# Antibody recognition of a helical surface on polyhydroxyalkanoic acid synthase

The target was a protein from Pseudomonadota annotated as polyhydroxyalkanoic acid synthase, possibly a single domain of it.

Target sequence: MAKPMVVEIPHELGRDEARRRIDEGTVRVREALGKSGIAINTLAWTGDRLDYSVTAMTQTVDGQIDVGQDVVRVEVRMPLLLSMFAQKIQKIVGKEGNKLLLTKK

Starting antibody Fv: VH: QVQLVQSGAEVKKPGASVKVSCKGSGYTLLLVDIHWVRQAPGQRLEWIGEILVLLSETYYNQKFKGRVTLTVDISASTAYMELSSLRSEDTAVYYCAREPLFKYTPNTFDVWGQGTLVTVSS VL: DVVMTQSPLSLPVTPGEPASISCRSSQSLLFKNGVNLLNWYLQKPGQSPQLLIYGASNRFSGVPDRFSGSGSGTDFTLKISRVEAEDVGVYYCMQAFQPPLTFGQGTKVEIK

Predicted starting complex, target first:
Amino acid sequence: MAKPMVVEIPHELGRDEARRRIDEGTVRVREALGKSGIAINTLAWTGDRLDYSVTAMTQTVDGQIDVGQDVVRVEVRMPLLLSMFAQKIQKIVGKEGNKLLLTKK
Amino acid sequence: QVQLVQSGAEVKKPGASVKVSCKGSGYTLLLVDIHWVRQAPGQRLEWIGEILVLLSETYYNQKFKGRVTLTVDISASTAYMELSSLRSEDTAVYYCAREPLFKYTPNTFDVWGQGTLVTVSS
Amino acid sequence: DVVMTQSPLSLPVTPGEPASISCRSSQSLLFKNGVNLLNWYLQKPGQSPQLLIYGASNRFSGVPDRFSGSGSGTDFTLKISRVEAEDVGVYYCMQAFQPPLTFGQGTKVEIK
């Protein structure tokens, strides 16, 4: 119903390292959501795209994370009810994504 | 049980600053905003601003632009409001209030602090 | 700023009788998804405010069934079906739709 929210997170890691960090993040997310009783409908890679779908309290959020050489693109499709929080969600995804993809050497 | 406990009453002179603390207990700070609201004697409640705790992102009522600073110390579970260049009309009870994100409709305050009286007099 | 107007400002009631408080906003609080971003708080004597109703009609946990909220757009009502002594205090509506968040003047409910 609402247009997808898109967050682009620039990085200097290269595709393979960015994908690896995102994949490590999914392990922690899967464990945390399992303990919280939140249903993971989909969380699966196809090439450099991670498709996701989660459901909590009858609301489903889905989308994909596209890993590129110098940018990660996060698309979030949320029900209209959650669109009331879109700006906060966008800031959280952007800042947490930056933390995850920050080069530390 | 979730609680917000604020610092004690303050008496200040015009031109001074005040910093009010708001310590939370009984909940995780992961997904909350802390809002600040004041009530002058006999007046309605007035929203000052909010801080998104996770990101330390602030949003202010333009009425207080340049005079208010909201901060948070996550390790101490404490939010702070500092109001500078105080005037007599800033005399009010100052409240902190919690918005648990994504639990209710936006800007819903489910827990309030007990209030801090700030008196500005010469 | 969104102006919130309550009526009445003073509401003396007899215990056991119903009470009704009106709240009007200077612009619509209806979000695209059909949710009205209007909350009700009660400030009992000597206490900080406490949440009663969120999203115009949703009762907060622990709030007795005698409290109900209704309305849409710019016109909202809080009803107490049967007032009890513990219900005395000042009732505020607040628009949660856009910054700055704004409150009504308050309605003082007291036992007559």

The site was mostly helical. A largely nonpolar stretch (Leu80, Leu81, Ser83, Met84, Phe85) led into one where Lys88, Lys91, Lys95 and Glu96 were interspersed with Ile89 and Ile92. Leu33, Lys35, Ser36 and the loop residues Ile38 and Met57 completed the surface. Antibody residues are marked VH or VL and numbered sequentially along each chain; unmarked residues belong to the target. All structures and effects on binding were computed by a predictive model, not measured. Each candidate was built on the best design so far, the baseline, and compared with it.

## The loops around Met84

The first candidate carried VH T105E + VL F31D, and its predicted binding was reduced. In the starting design, VL Phe31 in CDR-L1 lay against Ser83 and Met84, while VH Thr105 in CDR-H3 only grazed Phe85. The candidate could not be placed reliably on the target. Carboxylates are costly to desolvate beside nonpolar side chains, which may explain the loss, but the share of each change was unknown.

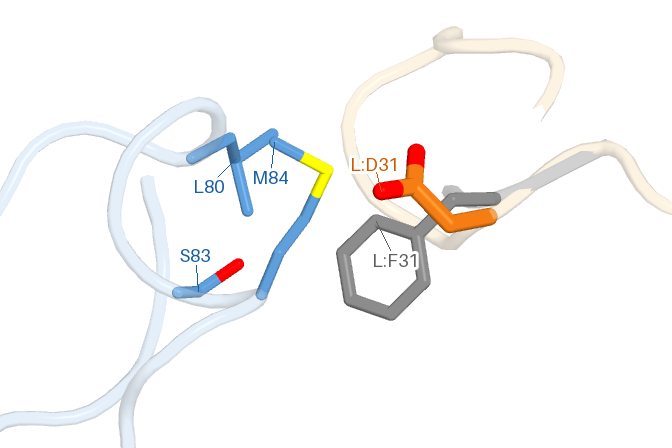
VL F31D is overlaid on the baseline pose near Leu80, Ser83 and Met84, with the old side chain in gray, the new one in orange and target residues in blue. Dashes in these pictures mark polar contacts in a single prediction; some don't hold up in repeat predictions, and the text doesn't count them.

VL F31T, made alone, was predicted to impair binding. Again the model settled on no dependable pose. An aromatic ring offers a broad face to a methionine side chain, and the small, polar threonine probably could not cover Met84 in the same way.

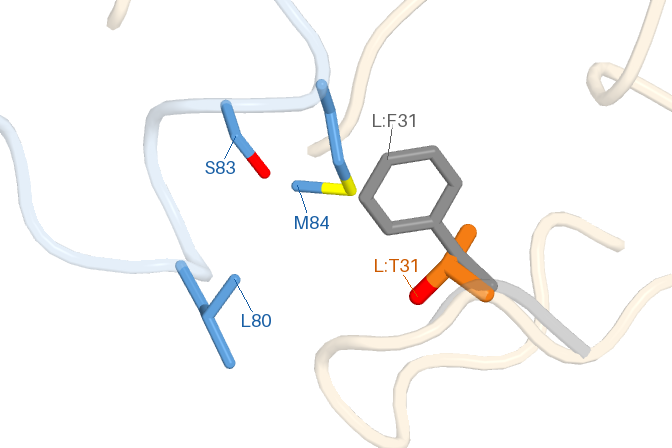
VL F31T is superimposed on the baseline pose beside Leu80, Ser83 and Met84.

## The Ser36 edge and the lysine stretch

With VH L29S, in CDR-H1, predicted binding was improved. The leucine had made no consistent contact with the target, whereas the serine rested against Lys35 and Ser36 and formed a hydrogen bond to Ser36. A small hydroxyl side chain appeared to suit this polar edge. Elsewhere, VH Glu57 gained packing against Lys91. This candidate became the baseline.

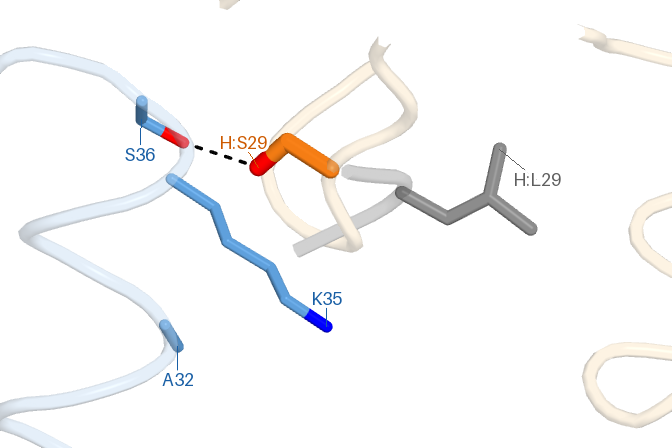
VH L29S is shown with Ala32, Lys35 and Ser36, the previous binder overlaid on the new pose.

The pair VH E57D + VH K103E reduced predicted binding. VH Glu57 in CDR-H2 had formed salt bridges with Lys91 and Lys95; aspartate, one methylene shorter, engaged only Lys95. VH position 103 in CDR-H3 brushed Met57 with either charge. VH Leu52 gained contact with Ile92, but VH Ser29 lost its hydrogen bond and VH Leu55 its packing against Lys91. Shorter reach was a plausible cause, although the charge reversal may have contributed.

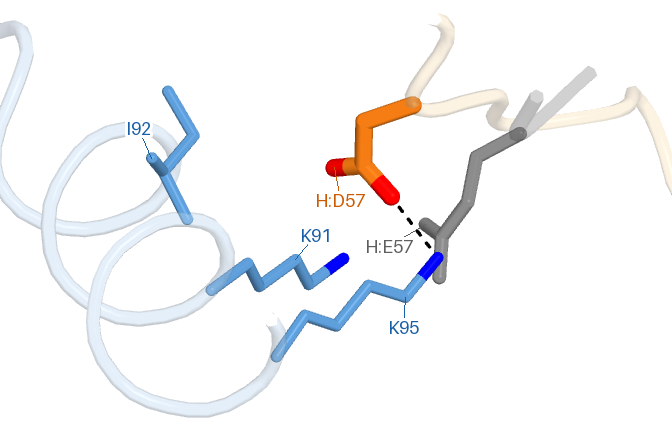
VH E57D is shown with Lys91, Ile92 and Lys95.

VH L31I, in CDR-H1, was predicted to impair binding. The leucine had made glancing contact with Leu33, Ser36 and Ile38, and the isoleucine no longer reached Ile38. Also lost were the packing of VH Glu57 against Lys91 and a hydrogen bond from VL Asn33 to the Leu80 backbone. Branching nearer the main chain may have altered how the loop sat, though such faint local contacts explained little.

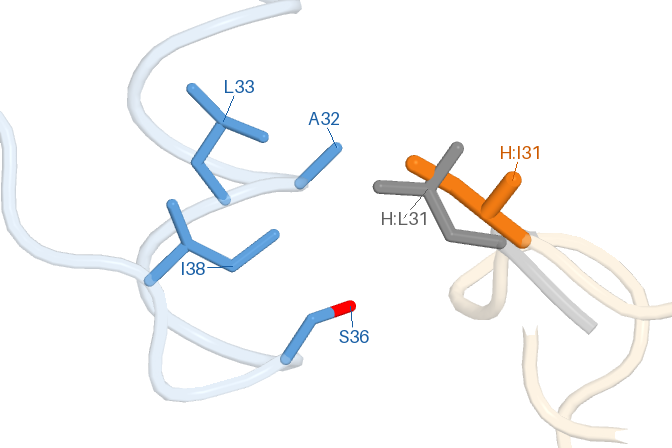
VH L31I appears beside Ala32, Leu33, Ser36 and Ile38.

## The heavy-chain loops across the site

Under the change VH T105R, predicted binding was greatly reduced. The threonine had lain at the fringe of Met57, Met84 and Phe85, and the arginine candidate yielded no reliable complex. A long, charged side chain was probably hard to accommodate among these nonpolar groups, a reading consistent with the earlier candidate bearing glutamate here.

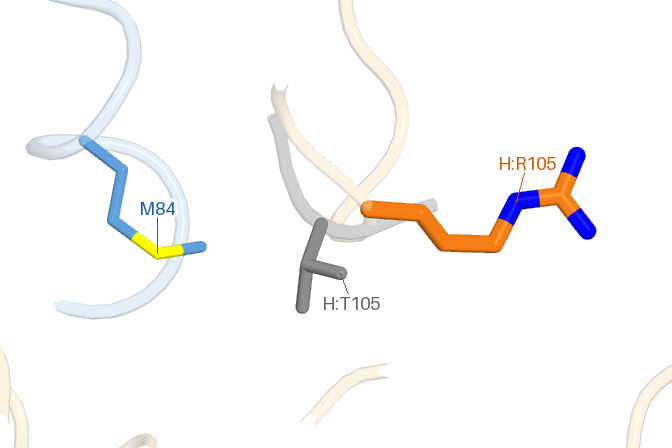
VH T105R is overlaid on the baseline pose next to Met84.

VH L31R reduced predicted binding. The leucine's light contacts with Leu33, Ser36 and Ile38 disappeared, the arginine found no lasting partner, and the antibody shifted on the target. VH Leu52 gained packing against Ile92 and VH Tyr59 against Lys91, while VH Leu54 and VH Leu55 lost theirs with those respective residues. The VH Ser29 hydrogen bond also broke. Together with the isoleucine result, this suggested that leucine's shape helped seat CDR-H1.

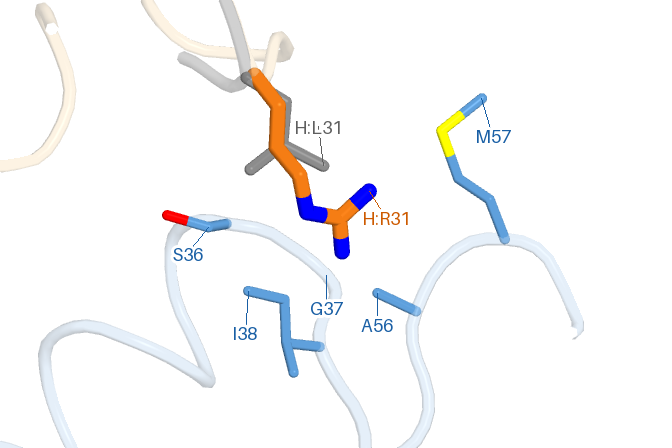
VH L31R is shown with Ser36, Gly37, Ile38, Ala56 and Met57, the previous binder superimposed on the new pose.

VH L101D, in CDR-H3, was predicted to impair binding severely. The leucine had lain against Lys88; with aspartate, no trustworthy pose emerged. An acid beside a lysine can look attractive, but Lys88 already had salt bridges to VH Asp33, VH Glu50 and VH Glu99. The change probably crowded like charges while removing nonpolar cover from the lysine's hydrocarbon chain.

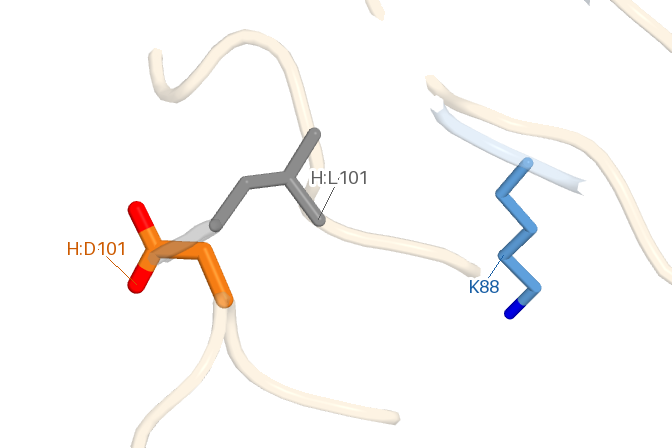
VH L101D is shown with Lys88.

For VH L55F + VH Y104E, predicted binding was sharply reduced. VH Leu55 in CDR-H2 had fitted among Lys91, Ile92, Lys95 and Glu96, and VH Tyr104 in CDR-H3 had skimmed Met57 and Phe85. The new arrangement was too uncertain to interpret. The ring may have been too bulky for its place on the helix, or the glutamate poorly matched to nonpolar neighbors; the candidate did not separate these possibilities.

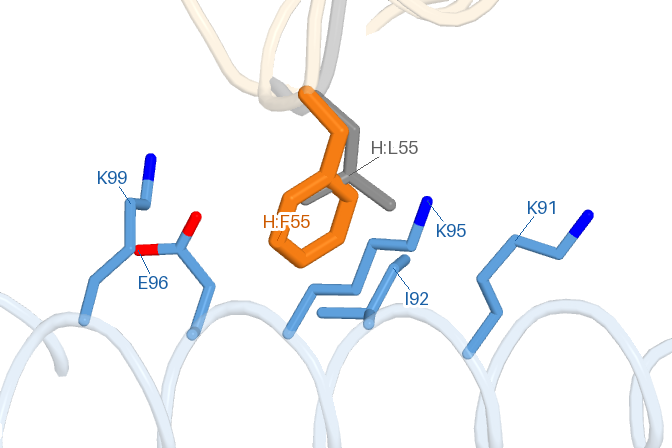
VH L55F is overlaid on the baseline pose with Lys91, Ile92, Lys95, Glu96 and Lys99.

## The Leu80 patch and the partners of CDR-H1

VL G34I, in CDR-L1, was predicted to improve binding. Glycine had made no stable contact, while isoleucine settled against Leu80 and Leu81. The neighboring VL Asn33 gave up its hydrogen bond to the Leu80 backbone and its packing with Leu80 and Met84. Burial of the target's leucines apparently outweighed those losses, and the change joined VH L29S in the baseline.

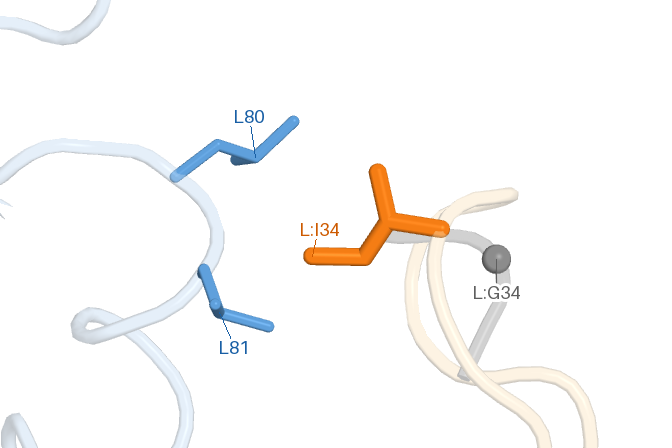
VL G34I appears with Leu80 and Leu81.

With VH D33A, predicted binding was reduced. The aspartate's salt bridge to Lys88 was lost, and alanine made no persistent contact in its place. VH Leu52 gained contact with Lys88 and VL Val35 with Leu81, while VH Leu55 parted from Glu96. A methyl group was probably too short to replace the ion pair with useful packing.

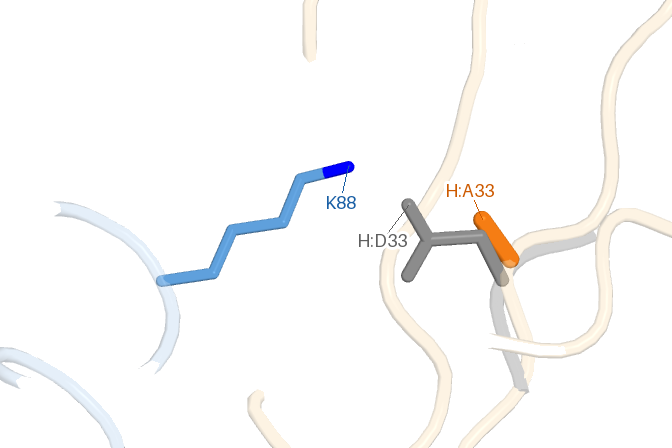
VH D33A is shown beside Lys88.

The candidate bearing VH S29Y had reduced predicted binding. The serine's hydrogen bond to Ser36 gave way to marginal contacts with Ala32, Lys35 and Ser36. Tyrosine also carries a hydroxyl, but much farther from the backbone. As leucine had also fared worse than serine, the position seemed to favor a side chain both small and polar.

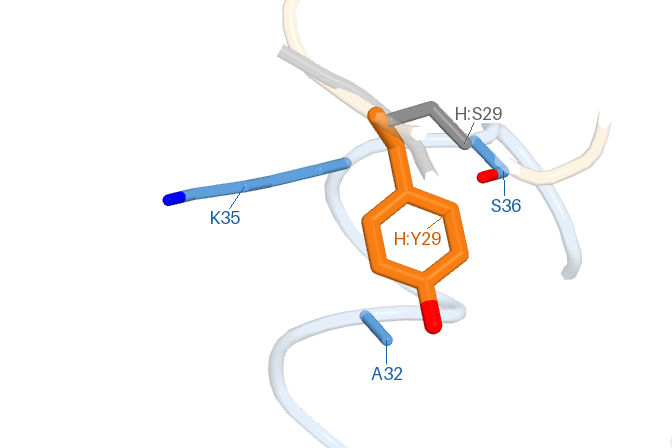
VH S29Y is drawn with Ala32, Lys35 and Ser36.

## The nonpolar surface from Leu80 to Ile89

VH F102V + VL I34Y was predicted to impair binding strongly. VH Phe102 in CDR-H3 had spanned Ile38, Phe85 and Ile89, and valine fell short of Ile89. At VL position 34, tyrosine kept contact with Leu81 but not Leu80. VH Leu55 also lost contact with Glu96. Both changes thinned the hydrophobic packing, so the loss could not be assigned to either alone.

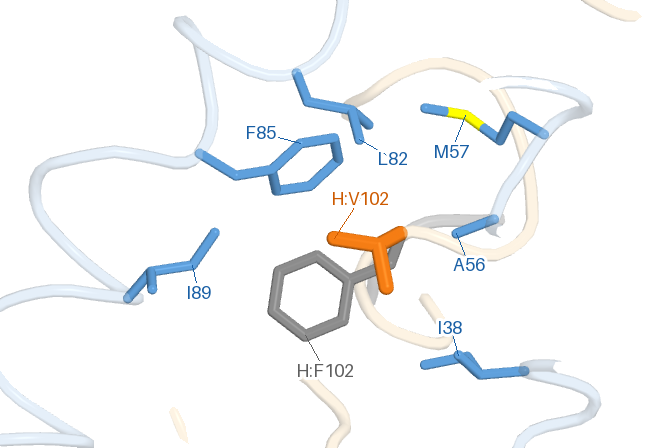
VH F102V is shown among Ile38, Ala56, Met57, Leu82, Phe85 and Ile89.

VL F31N reduced predicted binding. Where the phenylalanine had covered Ser83 and Met84, asparagine merely grazed Met84. Aspartate and threonine at this position had also appeared in poorer candidates, supporting the inference that a large nonpolar face mattered here.

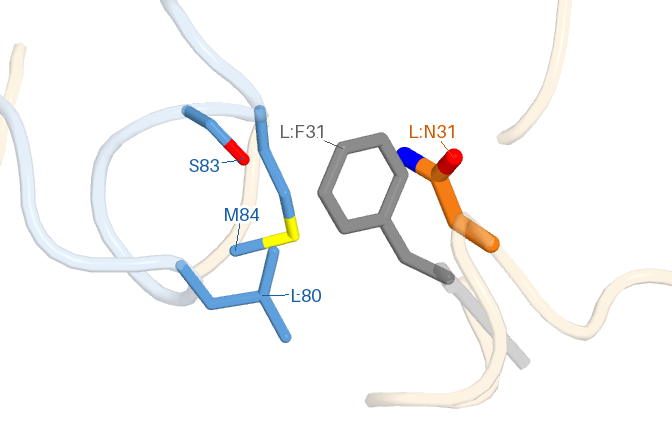
VL F31N appears beside Leu80, Ser83 and Met84.

## The Lys88 helix and the Met57 loop

With VH D33V + VH L55I, predicted binding was greatly improved. Valine replaced the salt bridge to Lys88 with packing against the same residue, while isoleucine kept the leucine's partners, Lys91, Ile92, Lys95 and Glu96. Relative to the baseline, VH Leu101 gained packing with Phe85 and Lys88, and VH Ser29 with Ser36. VH Glu99 lost its salt bridge to Lys88, and VH Leu31 its packing against Ser36.

Valine, unlike alanine, reached the lysine, and nonpolar cover may have served better than a cluster of acids as long as VH Glu50 still paired with the charge. Isoleucine may also have fitted the helix more snugly. Neither change was tested alone, and both entered the baseline.

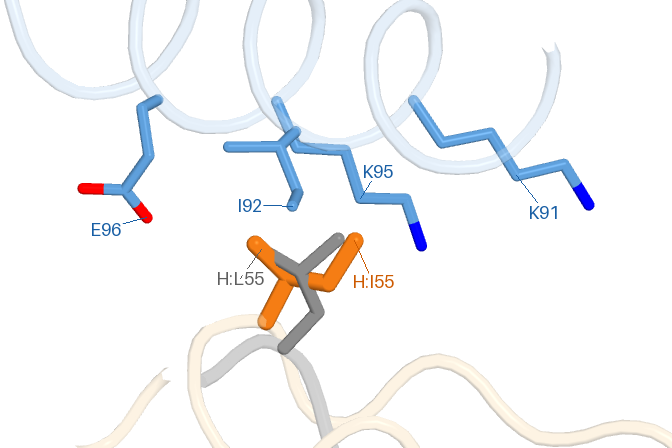
VH L55I is shown with Lys91, Ile92, Lys95 and Glu96.

VH K103T + VH Y104L, in CDR-H3, was predicted to impair binding. Both positions remained peripheral: the threonine brushed Ser36 as well as the lysine's former neighbor Met57, and the leucine, like the tyrosine, skimmed Met57 and Phe85. Farther away, packing was lost between VH Ser29 and Ser36 and between VL Phe31 and Ser83. The local contacts did not explain the outcome, which may have reflected altered loop shape.

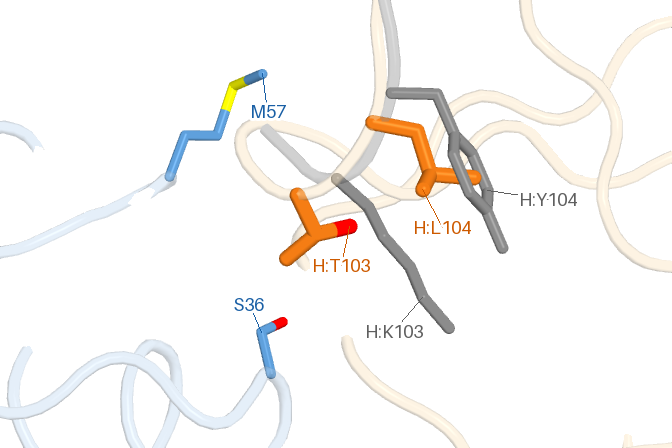
VH K103T + VH Y104L is drawn with Ser36 and Met57.

## The interface as a whole

The best design overall carried VH L29S + VH D33V + VH L55I + VL G34I. Its predicted binding was greatly improved over the start, and its interface was modelled with confidence.

Final sequence: VH: QVQLVQSGAEVKKPGASVKVSCKGSGYTSLLVVIHWVRQAPGQRLEWIGEILVLISETYYNQKFKGRVTLTVDISASTAYMELSSLRSEDTAVYYCAREPLFKYTPNTFDVWGQGTLVTVSS VL: DVVMTQSPLSLPVTPGEPASISCRSSQSLLFKNIVNLLNWYLQKPGQSPQLLIYGASNRFSGVPDRFSGSGSGTDFTLKISRVEAEDVGVYYCMQAFQPPLTFGQGTKVEIK

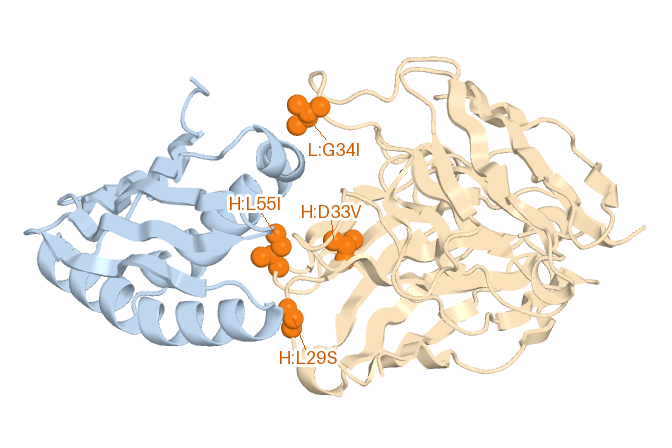
The whole final complex is shown with the target in pale blue, the antibody in pale orange and the side chains that differ from the start as orange spheres.

The predictions favored broad hydrophobic cover of the target's nonpolar surface: an aromatic ring at VL 31 over Ser83 and Met84, a branched aliphatic side chain at VL 34 on Leu80 and Leu81, and VH Phe102 across Ile38, Phe85 and Ile89. VH Pro106, never varied, lay on Met84 and Phe85.

Along the lysine stretch, they favored aliphatic packing combined with well-placed acids. VH Val33 and VH Leu101 lay against Lys88 while VH Glu50 paired with its charge; VH Ile55 sat on the helix around Ile92, and VH Glu57 was long enough to bridge Lys91 and Lys95. At the Ser36 edge, the preference was for a small hydrogen-bonding residue at VH 29.

The predictions argued against small polar residues at VL 31, an acid at VH 101, charge at VH 105, bulk at VH 29, and removing the acid at VH 33 without supplying packing in its place. They also favored keeping VH Leu31 and the pair VH Lys103 and VH Tyr104, even though these touched the target only lightly.